Target, a PD(D/E)XK endonuclease domain-containing protein from Natrialbaceae (possibly just one domain of it): MSDRTTWYESLNEPQKRGQATEAIIRSAFVLRDVPVLVPAYDNEPYDLVVEIAGKFLRIQCKTAYQKSEGTVAFETVSTRRRGDGYDRTGYDGRAEYFAVYDPINDNRYLGPVSEAATGKMEIRFRDSANGQHAGINWAKEYLFDKRLAALRP

Starting design, a 67-residue minibinder: DEEEASAYLAQIFMTEPLLRDPEYLSSPRADAFERQLEEIIRTTKNKLVVRFARSSLEELRERRRRQ

Structure prediction before any mutation:
Amino acid sequence: MSDRTTWYESLNEPQKRGQATEAIIRSAFVLRDVPVLVPAYDNEPYDLVVEIAGKFLRIQCKTAYQKSEGTVAFETVSTRRRGDGYDRTGYDGRAEYFAVYDPINDNRYLGPVSEAATGKMEIRFRDSANGQHAGINWAKEYLFDKRLAALRP
Amino acid sequence: DEEEASAYLAQIFMTEPLLRDPEYLSSPRADAFERQLEEIIRTTKNKLVVRFARSSLEELRERRRRQ
Repeated sequence: MSDRTTWYESLNEPQKRGQATEAIIRSAFVLRDVPVLVPAYDNEPYDLVVEIAGKFLRIQCKTAYQKSEGTVAFETVSTRRRGDGYDRTGYDGRAEYFAVYDPINDNRYLGPVSEAATGKMEIRFRDSANGQHAGINWAKEYLFDKRLAALRP
Repeated sequence: DEEEASAYLAQIFMTEPLLRDPEYLSSPRADAFERQLEEIIRTTKNKLVVRFARSSLEELRERRRRQ
């Protein structure tokens, strides 16, 4: 019965859940002594900027959703329909990292934009008896603290 | 303990825009938030959380007084 569970579950509007994700990610960085800068107005392709090891890194916050019994996913592009097709715009060159809140497992992930699959990134959080390594993004390899530690040797 | 600190900071950050909303400031939710901030300041060991809570409480009281 954590305060987080009660507080987060009381949000019944999608817009408020997005705001909550950003607040959760801000708190994760702040509690780990990472300076956080917020854009003055809401028209940038990233939500936050953090200072880590003397570098300023642009962060896009995402909320994961359950894709299957053992997987969550988040969108890695924006999509715009054009005529008989569509344009997909990634974050390469516009942000350095996705910071992801997973409300299914109450996990936080940090992953380079360059490692994200085009369109959608799937993260597996449940071991399978015979899980193979064929392109699987394991949750334990993207945990916020693990990835942050790698940025601050 | 860290889970608690994270939840408190997230709630403080989520509430920041509401401190400019007159309807919120006159509501029972603002009363509840004021009491929550006072409790955080009194009982929470994480100094950073307390600092944010004090700043938020000061702004909340100032804006309520001017309303």

The site on the target is mostly helical. A20, A23, I24, V30 and L31 form a nonpolar strip with the hydroxyl of S27 in its middle, W7 lies alongside, and R4, R26, R32 and R108 put positive charge around the edges. All structures and outcomes here are computed: each effect is judged by how a structure prediction rates the interface, and nothing is measured in the lab.

The starting binder lays its first helix along this strip. Its A5, L9, A10, F13 and M14 cover the nonpolar surface, and its S6 hydrogen-bonds to target S27. Binder E2 and E16 form salt bridges with target R32 and R26, respectively, while L48 and F52 reach from the binder's fourth helix to target V30.

Step 1 swaps E3->Y in the binder's first helix and is expected to leave affinity about the same. The glutamate sits close to target D106, a like charge, whereas the tyrosine is neutral and rests against target R4. Trading a possible repulsion for some packing looks attractive, but this peripheral position seems to count for little. The starting design stays the best design so far.

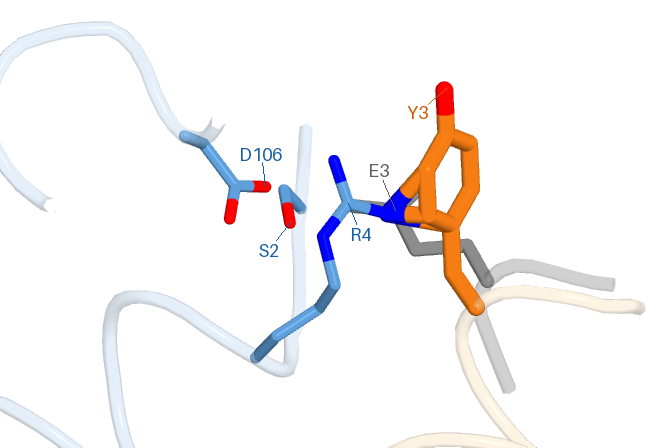
The E3->Y swap, with the old side chain in gray, the new one in orange and target S2, R4 and D106 in blue. Throughout, dashed lines are the polar contacts of just the one model drawn; the description keeps to bonds found in a majority of the models.

Step 2 makes two swaps, S6->E and A10->T, which together are expected to enhance affinity greatly. Binder position 6 gives up its hydrogen bond to target S27, and the longer, charged glutamate forms salt bridges with target R4, R32 and R108 while leaning on L31. The threonine keeps the alanine's contacts with target W7, A23 and I24 and adds hydrogen bonding to S27, including through backbone. Elsewhere, binder E3 is no longer close to target D106, and binder Q11 leaves target W7. The swaps may be complementary, one engaging the arginines as the other takes over the serine, but neither is tested alone. Both are carried forward.

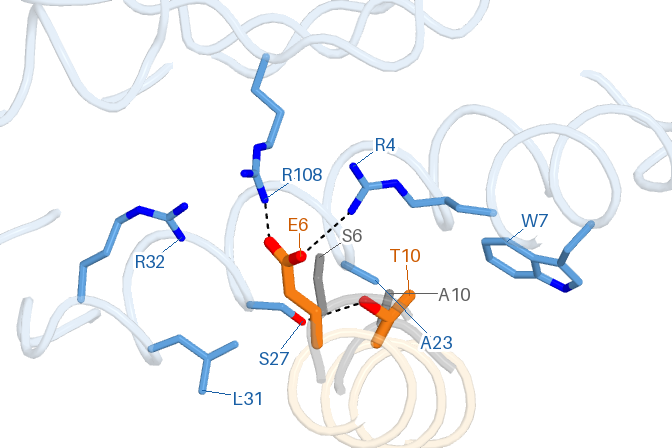
The S6->E and A10->T swaps with target R4, W7, A23, S27, L31, R32 and R108.

In step 3, F52->H brings no real change in expected affinity. The phenylalanine, on the binder's fourth helix, lies against target V30, which the smaller and more polar histidine only grazes. That contact therefore appears to be a minor one. The swap is not kept.

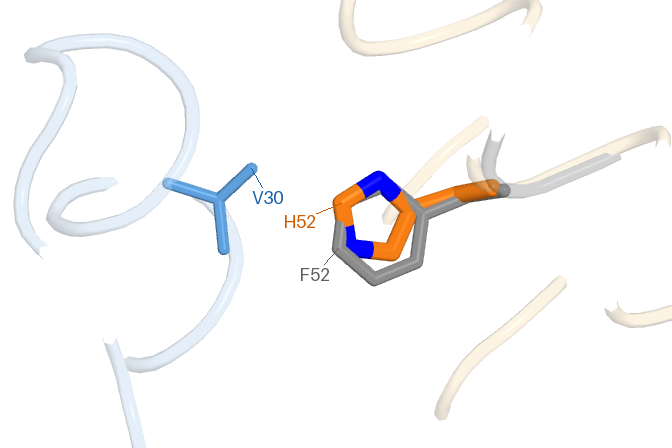
The F52->H swap beside target V30.

Step 4 combines E6->R with F13->L and is expected to reduce affinity sharply. The arginine still touches target L31 and lies against R108, but the salt bridges are gone and positive charge now faces positive charge. The leucine holds on to target A23 and R26 but loses the ring's contacts with S27 and V30. Binder L48 picks up a contact with target V30, apparently too little to compensate. Either the charge reversal or the thinner packing could be responsible, and both swaps are dropped.

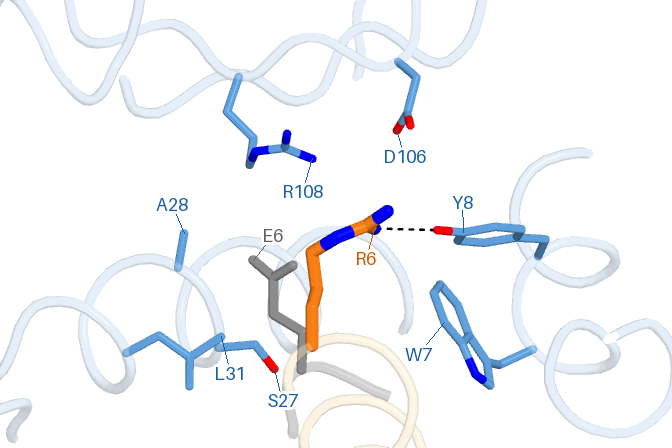
The E6->R swap among target residues including S27, L31, D106 and R108.

Step 5 pairs E3->D with R20->K, and predicted affinity holds about level. In the best design so far, binder E3 touches target M1, while the shorter aspartate finds no lasting partner. Neither arginine nor lysine at binder position 20 makes a persistent contact with the target. Both swaps preserve charge outside the heart of the interface, which probably explains their lack of effect. Neither is retained.

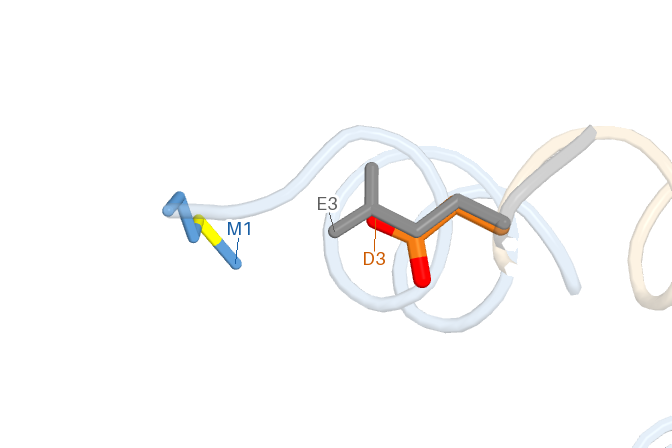
The E3->D swap with target M1.

Step 6, L9->Q, is expected to reduce affinity by a wide margin. The leucine sits over target S27, V30 and L31, on the nonpolar strip. With glutamine, the binder cannot be placed reliably on the target, so there are no new contacts to read. The two side chains are similar in size, which suggests that the trouble is burying a polar amide against valine and leucine. Binder L9 stays.

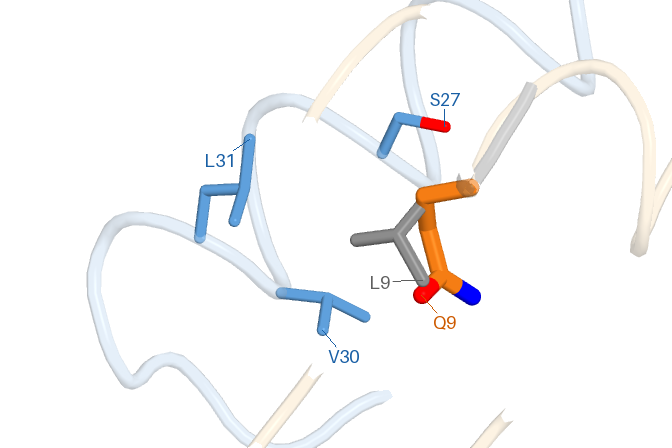
The L9->Q variant laid onto the earlier design's pose, with target S27, V30 and L31.

Step 7 tries E6->F, and this is expected to reduce affinity severely. The glutamate's salt bridges to target R4, R32 and R108 are impossible for a phenyl ring, and the prediction settles on no trustworthy arrangement. A hydrophobic residue might seem a fair match for nearby target L31, but the result, together with step 4, suggests that this spot calls for negative charge. The ring's bulk may also contribute. The swap is discarded.

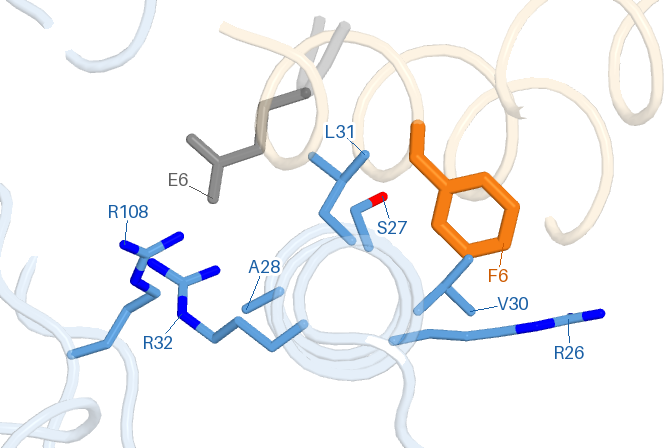
The E6->F variant overlaid on the earlier design's pose, with target residues including S27, L31, R32 and R108.

In step 8, T10->W and F13->L together are expected to reduce affinity greatly. In the best design so far, the threonine fits against target W7, A23 and I24 and hydrogen-bonds to S27, while the phenylalanine spans target A23, R26, S27 and V30. The variant's placement is uncertain. Tryptophan is plausibly too large for the space and lacks the hydroxyl, but the leucine also features in step 4, so the loss cannot be assigned to the tryptophan alone. Neither swap goes forward.

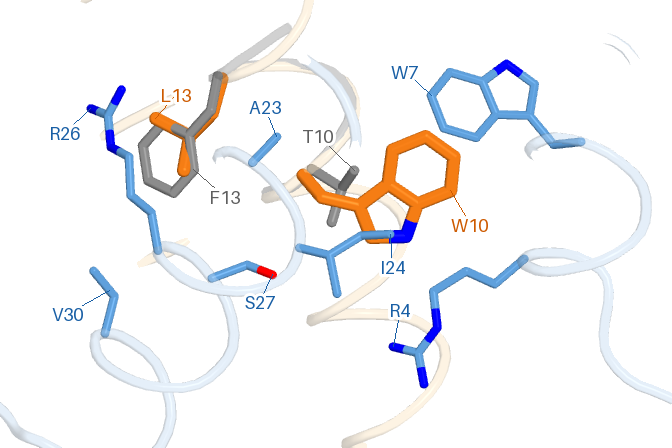
The T10->W and F13->L swaps with target R4, W7, A23, I24, R26, S27 and V30.

Step 9 joins E3->I to L9->Q and is expected to reduce affinity steeply. The original glutamate touches only target M1, whereas the leucine covers target S27, V30 and L31. No dependable binding mode emerges for the variant. Since L9->Q does comparable damage by itself in step 6, it is enough to account for this result, and the isoleucine offers no evident rescue. Both are set aside.

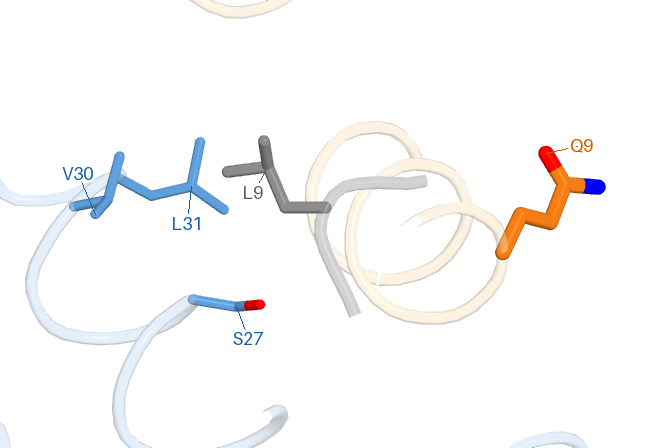
The L9->Q swap, with the variant laid onto the earlier design's pose beside target S27, V30 and L31.

With E3->N in step 10, affinity is expected to stay much as it is. The asparagine exchanges the glutamate's contact with target M1 for a glancing one with R4. Binder E6 also loses its salt bridge to target R32, which hints that its remaining arginine partners can suffice. The best design so far is unchanged.

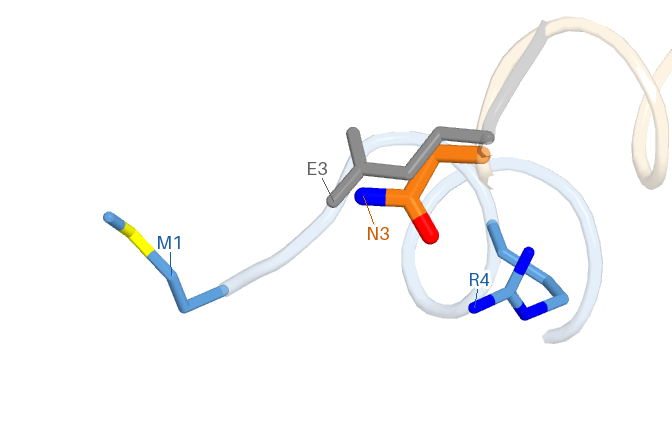
The E3->N swap with target M1 and R4.

Step 11 introduces F13->D and E16->Y, a pair expected to reduce affinity heavily. Aspartate puts a short, charged group where the ring covers target A23, R26, S27 and V30, and tyrosine removes the charge that pairs with target R26. The resulting complex is too uncertain to interpret. An aspartate could in principle take over the salt bridge, but it would be a poor substitute for the nonpolar packing. The two effects cannot be separated here, and neither swap is kept.

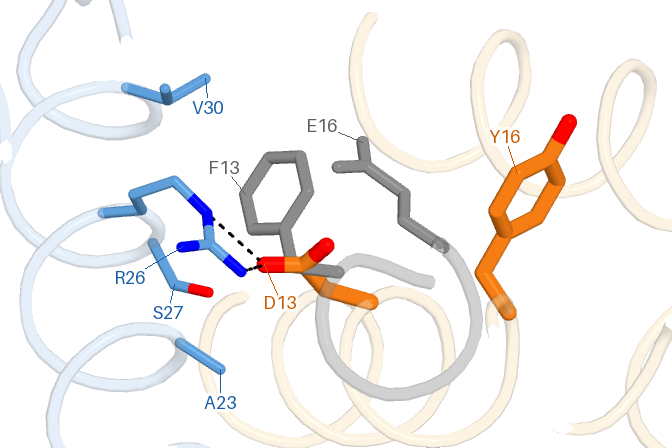
The F13->D and E16->Y swaps with target A23, R26, S27 and V30.

Step 12 makes the single swap F13->Q, which is expected to reduce affinity greatly. Without the ring across target A23, R26, S27 and V30, the binder has no well-defined position, even though its E16 is still present. This isolates binder position 13 as important, probably because a broad hydrophobic face suits this patch better than a flexible polar chain. The leucine and aspartate variants fit that reading, although each comes with another swap. The phenylalanine stays.

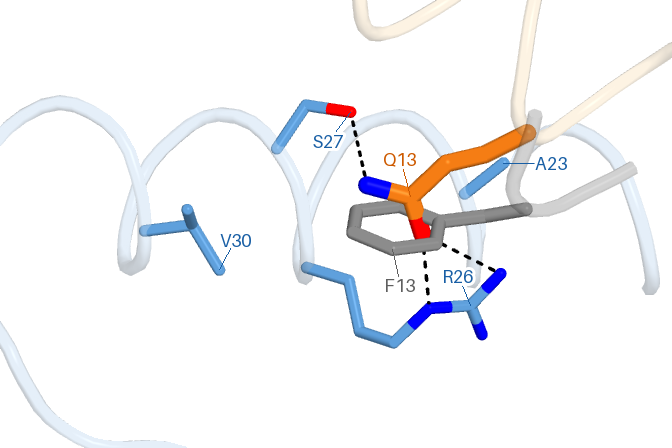
The F13->Q swap with target A23, R26, S27 and V30.

Step 13 swaps E2->L and is expected to enhance affinity. Although the glutamate forms a salt bridge with target R32 in the starting design, in the best design so far it only brushes target L31 and R32. The leucine settles against target L31, which binder A5, E6 and L9 also touch. The gain likely comes from replacing an underused charge with more cover for this end of the nonpolar strip. The swap is carried forward with S6->E and A10->T.

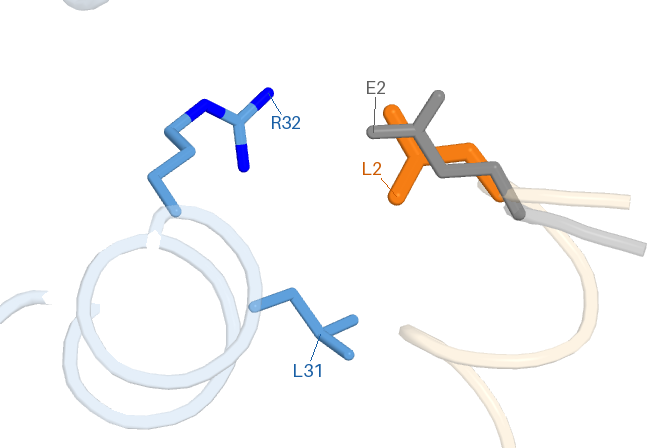
The E2->L swap with target L31 and R32.

In step 14, A7->R is expected to reduce affinity. Neither the alanine in the best design so far nor the arginine holds a stable contact with the target, so the contacts do not explain the loss. Repulsion from target R4, which binder A7 touches in the starting design, is only a possibility. The alanine is retained.

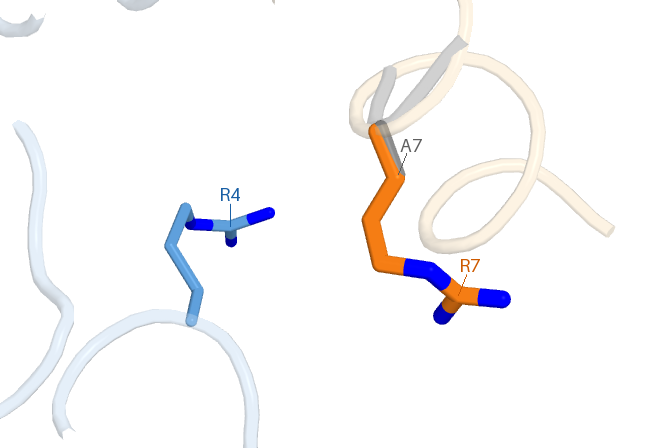
The A7->R swap with target R4.

Step 15, A5->L, makes little difference to predicted affinity. Both side chains rest on target L31, and the larger one reaches no additional partner. Alanine seems to supply all the packing that is useful here, so the swap is not adopted.

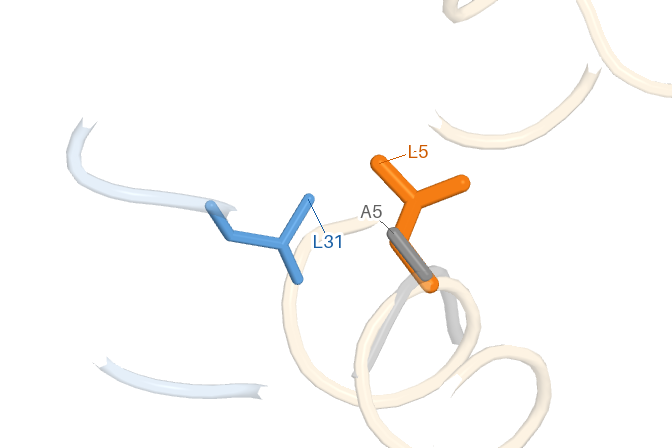
The A5->L swap beside target L31.

Step 16 couples P17->F with E59->V and is expected to reduce affinity. The proline has no consistent contact with the target, whereas the phenylalanine reaches target Q19, and binder T10 gains a contact with target I24. Position 59, on the binder's fourth helix, has no regular target partner before or after. The added contacts do not account for the decline. Losing the proline or the glutamate might alter the binder's own shape, but neither swap is tested alone. Both are dropped.

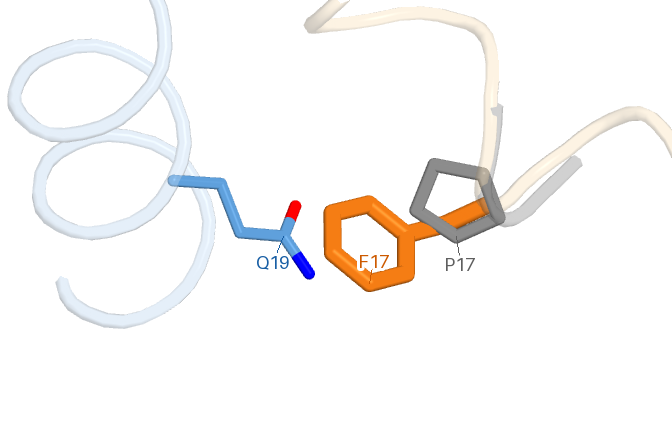
The P17->F swap with target Q19.

The best design overall comes from step 13. It carries E2->L, S6->E and A10->T, which together are expected to enhance affinity greatly over the start.

Final design: DLEEAEAYLTQIFMTEPLLRDPEYLSSPRADAFERQLEEIIRTTKNKLVVRFARSSLEELRERRRRQ

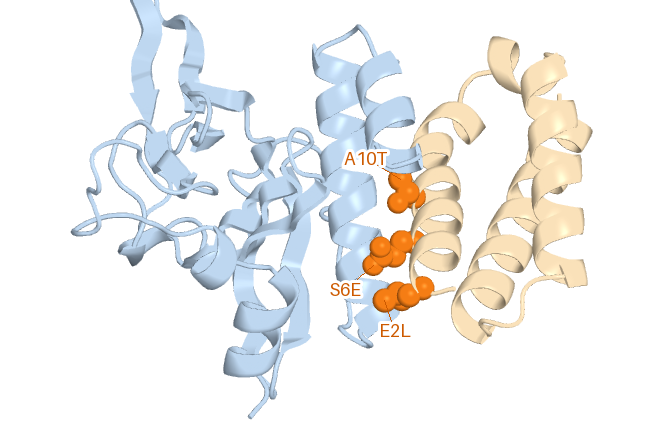
The whole final complex, with the target in pale blue, the binder in pale orange and the side chains that differ from the start as orange spheres.

Against this target, the predictions favor a helix that covers the nonpolar strip and meets the bordering arginines with acidic side chains. Single swaps give the clearest support for three binder residues: glutamate at 6, facing target R4, R32 and R108; leucine at 9, over target S27, V30 and L31; and phenylalanine at 13, across target A23, R26, S27 and V30. Leucine at binder position 2 adds useful packing on target L31. A compact threonine at 10, hydrogen-bonded to target S27, is favored in combination with the glutamate at 6. Binder M14, against target W7, K16, Q19 and A20, and binder E16, paired with target R26, extend the modelled interface, though neither is tested alone. Binder positions 3, 5 and 52 tolerate the single swaps tried without gaining from them.

The predictions disfavor polar side chains at binder positions 9 and 13, loss of the acid at 6, and arginine at 7. On the weaker evidence of paired swaps, they also argue against a bulky residue at 10, a smaller hydrophobic one at 13, and P17->F together with E59->V.